# An antibody Fv against a Streptomyces ATPase domain

The starting design is an antibody Fv set against a histidine kinase/HSP90-like ATPase domain-containing protein from Streptomyces.

Starting design: VH: QVQLQESGPGLVKPSETLSLTCTVSGGSSSGEDSLYGWIRQPPGKGLEWIGSIDDDGDTYYNPSLKSRVTISVDTSKNQFSLKMNSMTAADTAVYYCARRVQRYSRVVYTLRATLHEYWGQGTLVTVSS VL: QSALTQPPSVSGAPGQRVAISCTGSSANIGAGYNVHWYQQLPRTAPKLLIYGNSYRASGVPDRFSGSQSGTSASLVITGLQPEDEADYFCQSWDDSLGAWVFGTGTKVTVL

Target: MSEARSWASDFLCGLSRMHPPASSDAHDDVLLVVSALSSNAFAFAPGPFTLTLGSTLSGRVHVALTDTNPTEPRPRPFDLNGCGGLGWHLINALAEQTIIGPEVDGKTVHTFLPW

Modelled complex:
Amino acid sequence: MSEARSWASDFLCGLSRMHPPASSDAHDDVLLVVSALSSNAFAFAPGPFTLTLGSTLSGRVHVALTDTNPTEPRPRPFDLNGCGGLGWHLINALAEQTIIGPEVDGKTVHTFLPW
Amino acid sequence: QVQLQESGPGLVKPSETLSLTCTVSGGSSSGEDSLYGWIRQPPGKGLEWIGSIDDDGDTYYNPSLKSRVTISVDTSKNQFSLKMNSMTAADTAVYYCARRVQRYSRVVYTLRATLHEYWGQGTLVTVSS
Amino acid sequence: QSALTQPPSVSGAPGQRVAISCTGSSANIGAGYNVHWYQQLPRTAPKLLIYGNSYRASGVPDRFSGSQSGTSASLVITGLQPEDEADYFCQSWDDSLGAWVFGTGTKVTVL
């Protein structure tokens, strides 16, 4: 959780120097999505996962999580913080687009956030 | 090397409170997220999750036990604790502490996470008049 | 009524293949929660064997494999060895119980 957030913050600081965000919330919104994706993977689907960060040609931030569970994400009644099911709702509220890509032994959750 | 050790009384009278402590020693480093848990096993039976506490101090309890259980952490002592009120004979079990660790491997655009888990040897708690 | 049900025992001769089923429901495995497997040797603490449905924990021989399909999971041991004689438990989160749940346990006997 804290390592994923720190890693994302380093990437976003670099991106901000080249492409400043359009709003003051953009940086923190990306960090919230990274935290929510990583928390769901740790709390409810513990297993190996890979996070990837990038920017798109249209100026959005791309956050992707690849895991070993082919079941599509859904709201959860519980999370590690005691706030039932808010992680997936938060991701959908902040991302302009969410895409689920199938993988051989899992899935990739792609999110695209405004920058 | 991560090691966990349970400590506390092996005998508890009915209606009294069980108090156990788990001491965590060895490699806690940056780049990890941890969840600290208590699990019990009645003699000759299966495993039951009691509850967990994370690095931020947030607690998660098995609803079947929640009214009787408190888990806490003391980061200055590398310890976490279990209190369980109103013990009965049905609570006789081996009590384990465990640490679930998510470790990260990072490059510029990619972060990979893997899971590791460490258990104490267990301590038998008998509830007897 | 256990949320994750396993056969009480399975047996095999050395070198053979045994499979242990873990039958869950739409509230746990079928809801997308990963399955973990633990080995418990006599008089010892459980040890994580498989996590994330199919990923072997550090130091676990490749003769152990896990899989998940629908609401169920399976642990397979190939090339069975005498030291594999132990109790094996599956684990998953369960939405209905709001808890991590362990399976009923399977004793593997090596003949």
């Amino acid at each position: 959780m804290s390592e994923a957030r720190s890693w994302a913050s380093d990437f976003l600081c670099g991106l901000s120097r080249m492409h400043p965000p359009a709003s003051s919330d953009a940086h923190d919104d990306v960090l919230l999505v990274v935290s929510a994706l990583s928390s769901n993977a740790f709390a409810f689907a513990p297993g190996p996962f890979t996070l990837t960060l990038g920017s798109t040609l249209s100026g959005r931030v791309h956050v992707a999580l690849t895991d070993t569970n082919p079941t599509e994400p859904r709201p959860r009644p519980f999370d590690l913080n005691g706030c039932g099911g808010l992680g997936w709702h938060l991701i959908n509220a902040l991302a302009e687009q969410t895409i689920i890509g199938p993988e051989v032994d899992g899935k990739t959750v792609h999110t695209f956030l405004p920058w | 090397q991560v090691q966990l050790q349970e400590s506390g009384p092996g005998l508890v009278k009915p209606s009294e409170t069980l108090s156990l402590t788990c001491t965590v020693s060895g490699g806690s480093s940056s780049g990890e997220d941890s969840l600290y848990g208590w699990i019990r096993q009645p003699p000759g039976k299966g495993l039951e999750w009691i509850g967990s506490i994370d690095d931020d101090g947030d607690t998660y309890y098995n609803p079947s036990l929640k009214s009787r259980v408190t888990i806490s952490v003391d980061t200055s002592k590398n310890q976490f604790s279990l209190k369980m009120n109103s013990m009965t004979a049905a609570d006789t079990a081996v009590y384990y502490c465990a640490r679930r660790v998510q470790r990260y491997s990072r490059v510029v655009y990619t972060l990979r996470a893997t899971l590791h888990e460490y258990w104490g040897q267990g301590t038998l708690v008998t509830v007897s008049s | 009524q256990s949320a994750l049900t396993q056969p009480p025992s399975v047996s095999g001769a050395p070198g053979q293949r045994v499979a242990i089923s873990c039958t869950g429901s739409s509230a746990n495995i079928g809801a997308g929660y990963n399955v973990h497997w633990y080995q418990q040797l006599p008089r010892t603490a459980p040890k994580l064997l498989i996590y994330g449905n199919s990923y072997r924990a550090s130091g676990v021989p490749d003769r152990f494999s896990g899989s998940q399909s629908g609401t169920s999971a399976s642990l397979v041991i190939t090339g069975l060895q005498p030291e594999d004689e132990a109790d094996y438990f599956c684990q998953s989160w369960d939405d209905s119980l709001g808890a991590w749940v362990f399976g009923t346990g399977t004793k593997v006997t090596v003949l």

HC and LC mark the antibody's heavy and light chains, each numbered sequentially. HC CDR3 pairs backbone to backbone with the target strand F49–L53, while both chains gather around the target loop leading from F42 to P48.

Nothing here is measured: structures and outcomes alike are computed predictions. Each mutant is compared with the baseline, the best design so far, and only improvements carry forward.

## The heavy-chain loops

Q: HC G31 grazes target E3, and HC L115 rests against target F42 and P46. Do HC G31D and L115E leave predicted binding better or worse?

A: Worse. The mutant cannot be placed reliably. Charge beside a hydrophobic patch, or repulsion from target E3, could be responsible.

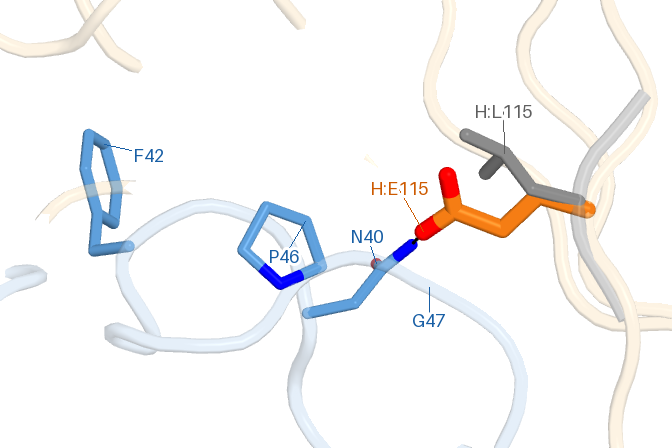
HC L115E near target F42 and P46, with the old side chain gray, the new one orange and target residues blue. The close-ups each come from a single predicted structure, whose polar contacts are dashed; some don't hold up in repeat predictions, and the text doesn't count them.

Q: HC R112 brushes target F49 and T50. Which is modelled to bind more tightly, HC R112F or the baseline?

A: Neither; they look equivalent. Phenylalanine makes the same marginal contacts, suggesting this side chain contributes little.

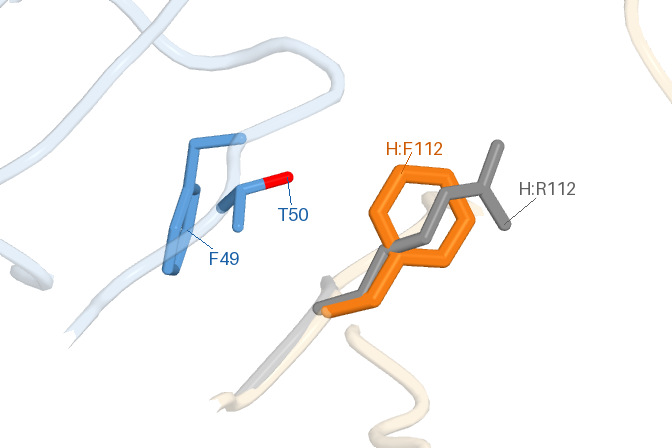
HC R112F beside target F49 and T50.

Q: HC Y60 skims target N81, while HC Y104 lies against target E3 and F49 and hydrogen-bonds to the M1 backbone. Are HC Y60G and Y104L expected to increase affinity?

A: No; a decrease is expected. No dependable pose emerges, and losing either aromatic ring might explain the decline.

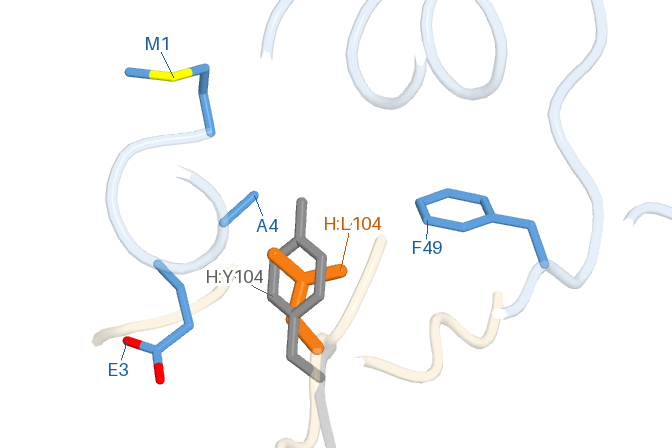
HC Y104L with target M1, E3 and F49.

## The light-chain loops and HC CDR3

Q: HC D54 has no stable target contact, and LC D95 forms a salt bridge with target R74. Does the mutant with HC D54Y and LC D95T lose affinity?

A: Yes, a loss is predicted. Its placement is uncertain, so contacts cannot show which substitution matters.

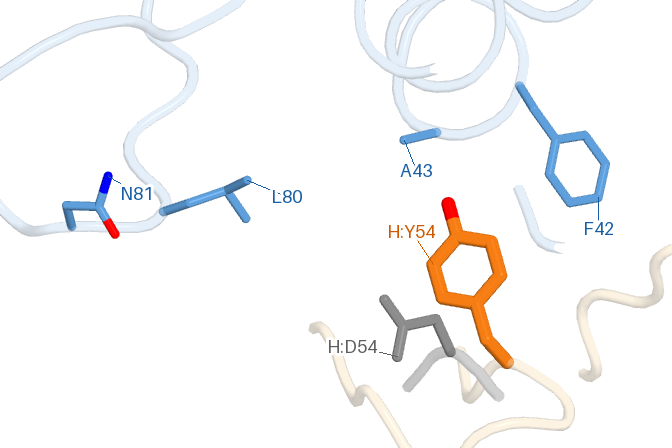
HC D54Y with target F42, A43, L80 and N81.

Q: The backbone of LC G52 hydrogen-bonds to target T68. Will the target be bound less tightly after LC G52N?

A: Yes, far less tightly in the prediction, with no settled pose. There may be no room for a side chain here.

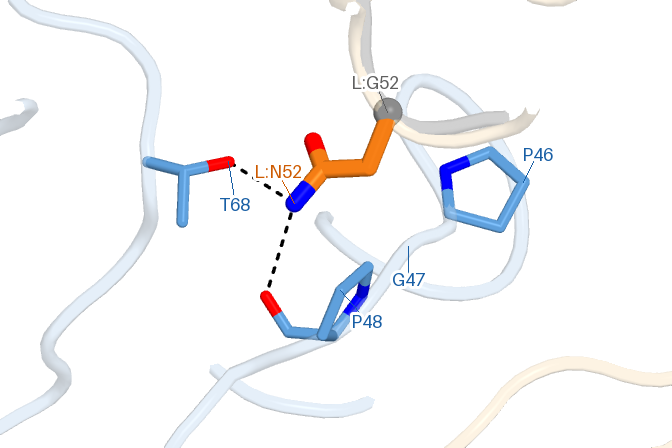
LC G52N near target G47, P48 and T68.

Q: HC Q102 contacts target F42 and F49, while LC G98 has no consistent partner. Would HC Q102F with LC G98V hurt the antibody's grip?

A: No, predicted binding holds steady. HC F102 keeps both contacts and adds target P46, and LC V98 reaches target L80. Lost polar contacts elsewhere, including hydrogen bonds to target T68 and N69, may offset the added packing.

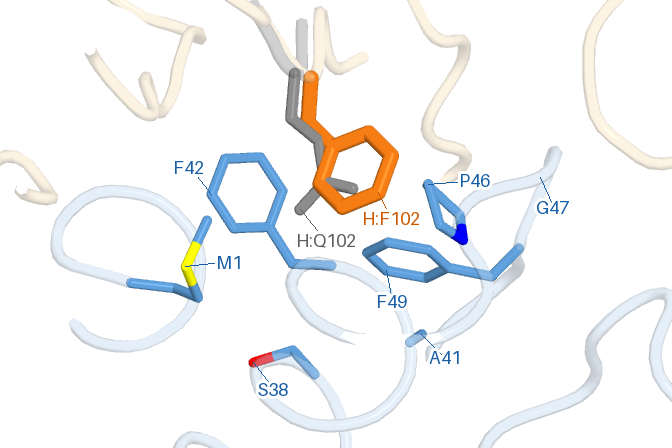
HC Q102F among target F42, P46 and F49.

Q: HC R106 forms salt bridges with target E3 and D10 and leans on W7. Does HC R106G leave predicted binding better or worse?

A: Worse. Glycine keeps none of these contacts, suggesting that this acidic helix favors a long, positively charged side chain.

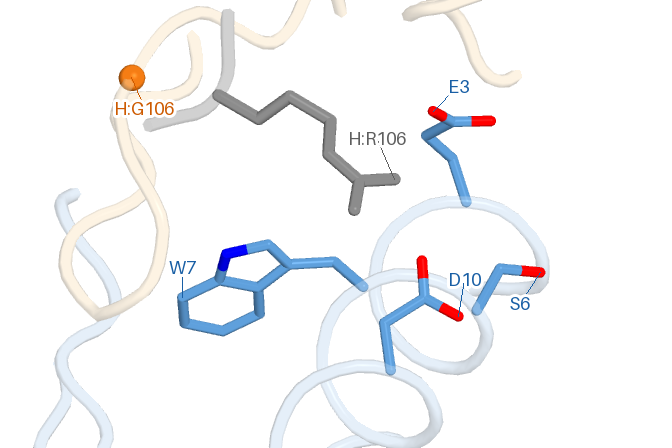
HC R106G with target E3, W7 and D10.

Q: LC G52 still offers its backbone to target T68. Which should bind more tightly, LC G52Q or the baseline?

A: The baseline, by a wide predicted margin. Like asparagine, glutamine leaves the pose unresolved. The site probably needs glycine's small size or backbone freedom.

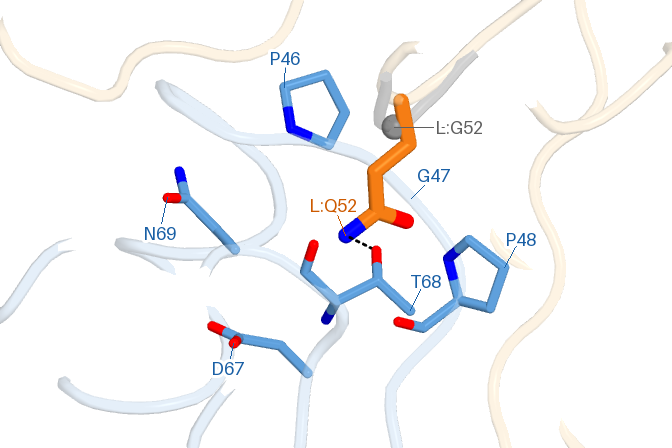
LC G52Q near target P48, T68 and N69.

Q: HC Q102 meets target F42 and F49, and HC A113 both nestles against that F49 and pairs with its backbone. Are HC Q102M and A113W expected to increase affinity?

A: No; a large decrease is expected, without a trustworthy pose. Tryptophan might crowd the strand pairing, though neither substitution is tested alone.

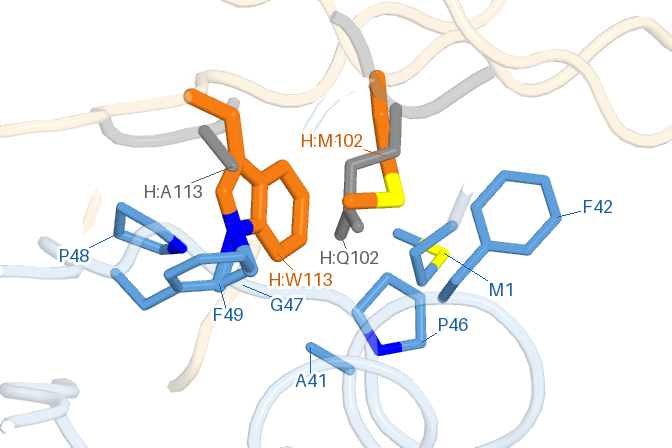
HC A113W and Q102M around target F42, P46 and F49.

Q: LC D95 pairs with target R74, and LC W100 sits against target P46. Does the mutant with LC D95F and W100F lose affinity?

A: No, it gains predicted affinity and becomes the baseline. LC F95 trades the salt bridge for packing against target P77, while LC F100 lightly meets target A43 and F44. Hydrogen bonds appear elsewhere to target T68, R76 and N81. The fit may improve broadly, but the two substitutions cannot be credited separately.

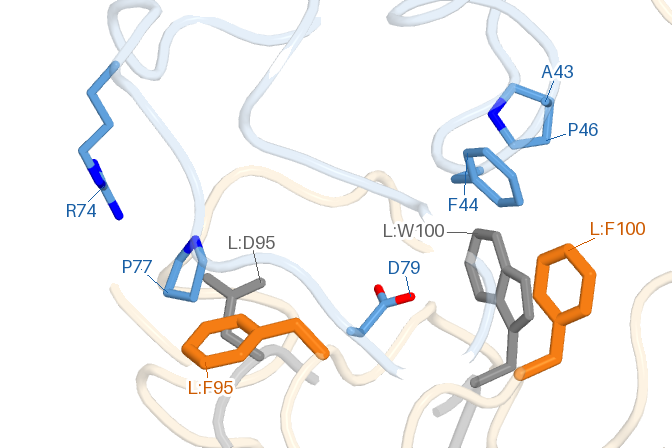
LC W100F and D95F with target F44, P46, R74 and P77.

## Around the target's loops and strand

Q: LC Y33 lies against target F44 and R76. Will the target be bound less tightly after LC Y33R?

A: No, about equally tightly, as modelled. Arginine keeps the target F44 contact, while LC F95 shifts from target P77 to R76 and D79, perhaps compensating for the missing ring.

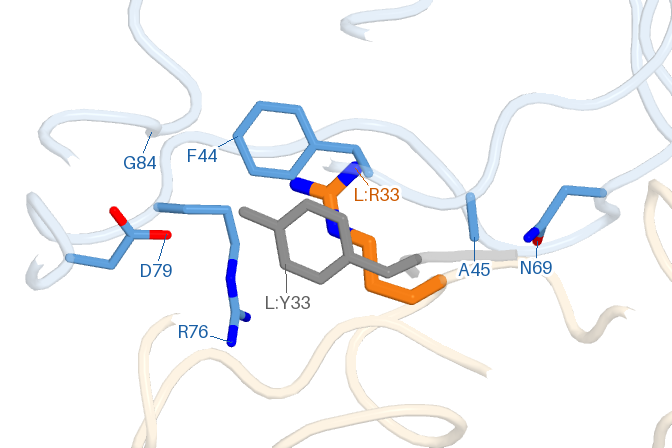
LC Y33R near target F44, R76 and D79.

Q: In this baseline, HC R100 contacts target P46 and LC Y55 covers target P48. Would HC R100G with LC Y55T hurt the grip?

A: Yes, predicted binding weakens greatly, and no reliable pose remains. Both substitutions shorten side chains, plausibly uncovering the prolines.

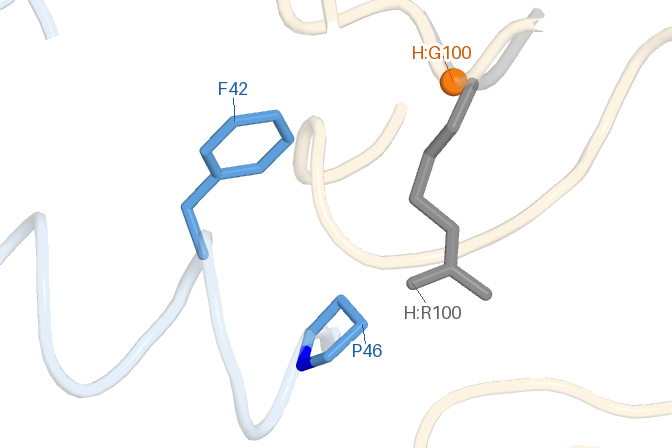
HC R100G, overlaid on the earlier design's pose, with target F42 and P46.

Q: HC T110 makes glancing contact with target W7, T50, L51 and T52. Does HC T110I leave predicted binding better or worse?

A: Better, so it joins the baseline. Isoleucine only brushes target W7, T50 and L51, and contacts do not explain the gain. Its hydrophobic, beta-branched side chain may suit the paired strand.

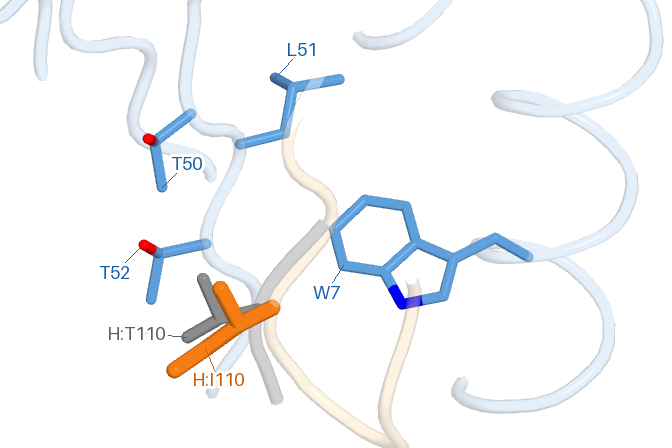
HC T110I beside target W7, T50, L51 and T52.

Q: HC Y60 now rests against target F44 and N81, and the LC G98 backbone hydrogen-bonds to that N81. Which should bind more tightly, HC Y60L with LC G98Q, or the baseline?

A: The prediction favors the baseline. HC L60 keeps target F44 and LC Q98 reaches target L80, but both lose target N81. That loss, with hydrogen bonds lost nearby, may outweigh the new contacts.

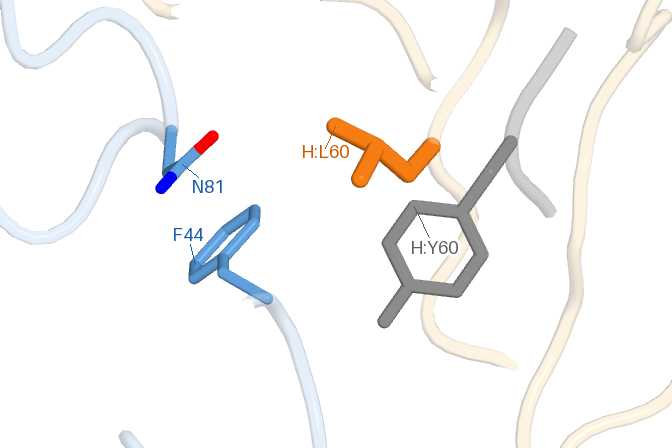
HC Y60L with target F44 and N81.

Q: HC L35 contacts target F42, and HC Y104 contacts target E3. Are HC L35Y and Y104N expected to increase affinity?

A: No; a large decrease is expected. HC N104 still meets target E3, but HC Y35 merely grazes target A43, and both it and HC D33 lose target F42. Disrupted packing there is a plausible cause, though either substitution could contribute.

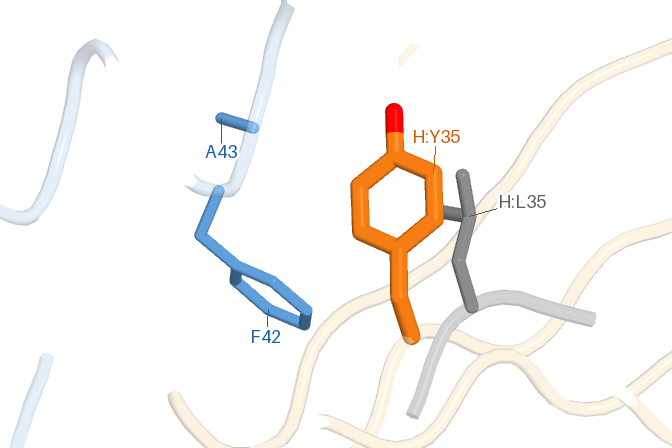
HC L35Y beside target F42 and A43.

## The whole interface

The best design carries LC D95F, LC W100F and HC T110I. It is predicted to bind far better than the starting design, with moderate confidence in the modelled interface.

Final design: VH: QVQLQESGPGLVKPSETLSLTCTVSGGSSSGEDSLYGWIRQPPGKGLEWIGSIDDDGDTYYNPSLKSRVTISVDTSKNQFSLKMNSMTAADTAVYYCARRVQRYSRVVYILRATLHEYWGQGTLVTVSS VL: QSALTQPPSVSGAPGQRVAISCTGSSANIGAGYNVHWYQQLPRTAPKLLIYGNSYRASGVPDRFSGSQSGTSASLVITGLQPEDEADYFCQSWDFSLGAFVFGTGTKVTVL

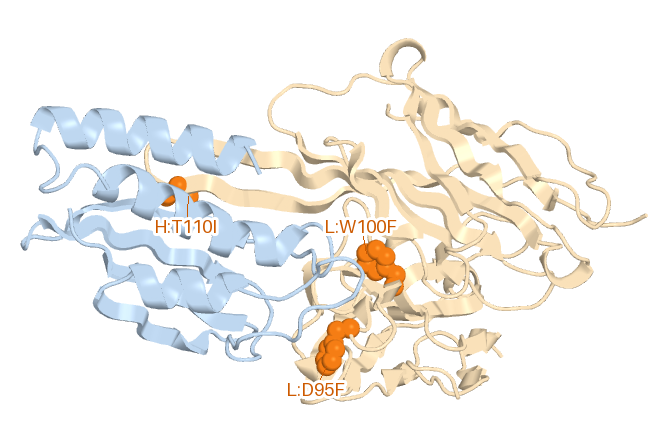
The final complex, with the target pale blue, the antibody pale orange and side chains that differ from the start as orange spheres.

The predictions favor backbone pairing of HC Y109, L111 and A113 with the target strand, isoleucine at HC 110, and positive HC R106 facing target E3 and D10. Around target F42, P46 and P48, they favor keeping the packing of HC L35, R100 and L115 and LC Y55, although these are only changed in paired substitutions. Phenylalanines at LC 95 and 100, favored together, meet target P77 and F44.

They argue against replacing LC G52 with larger residues or removing the HC R106 side chain. Less certainly, they disfavor charge at HC 115, bulky rings at HC 35 or 113, and smaller replacements for HC Y60 and Y104.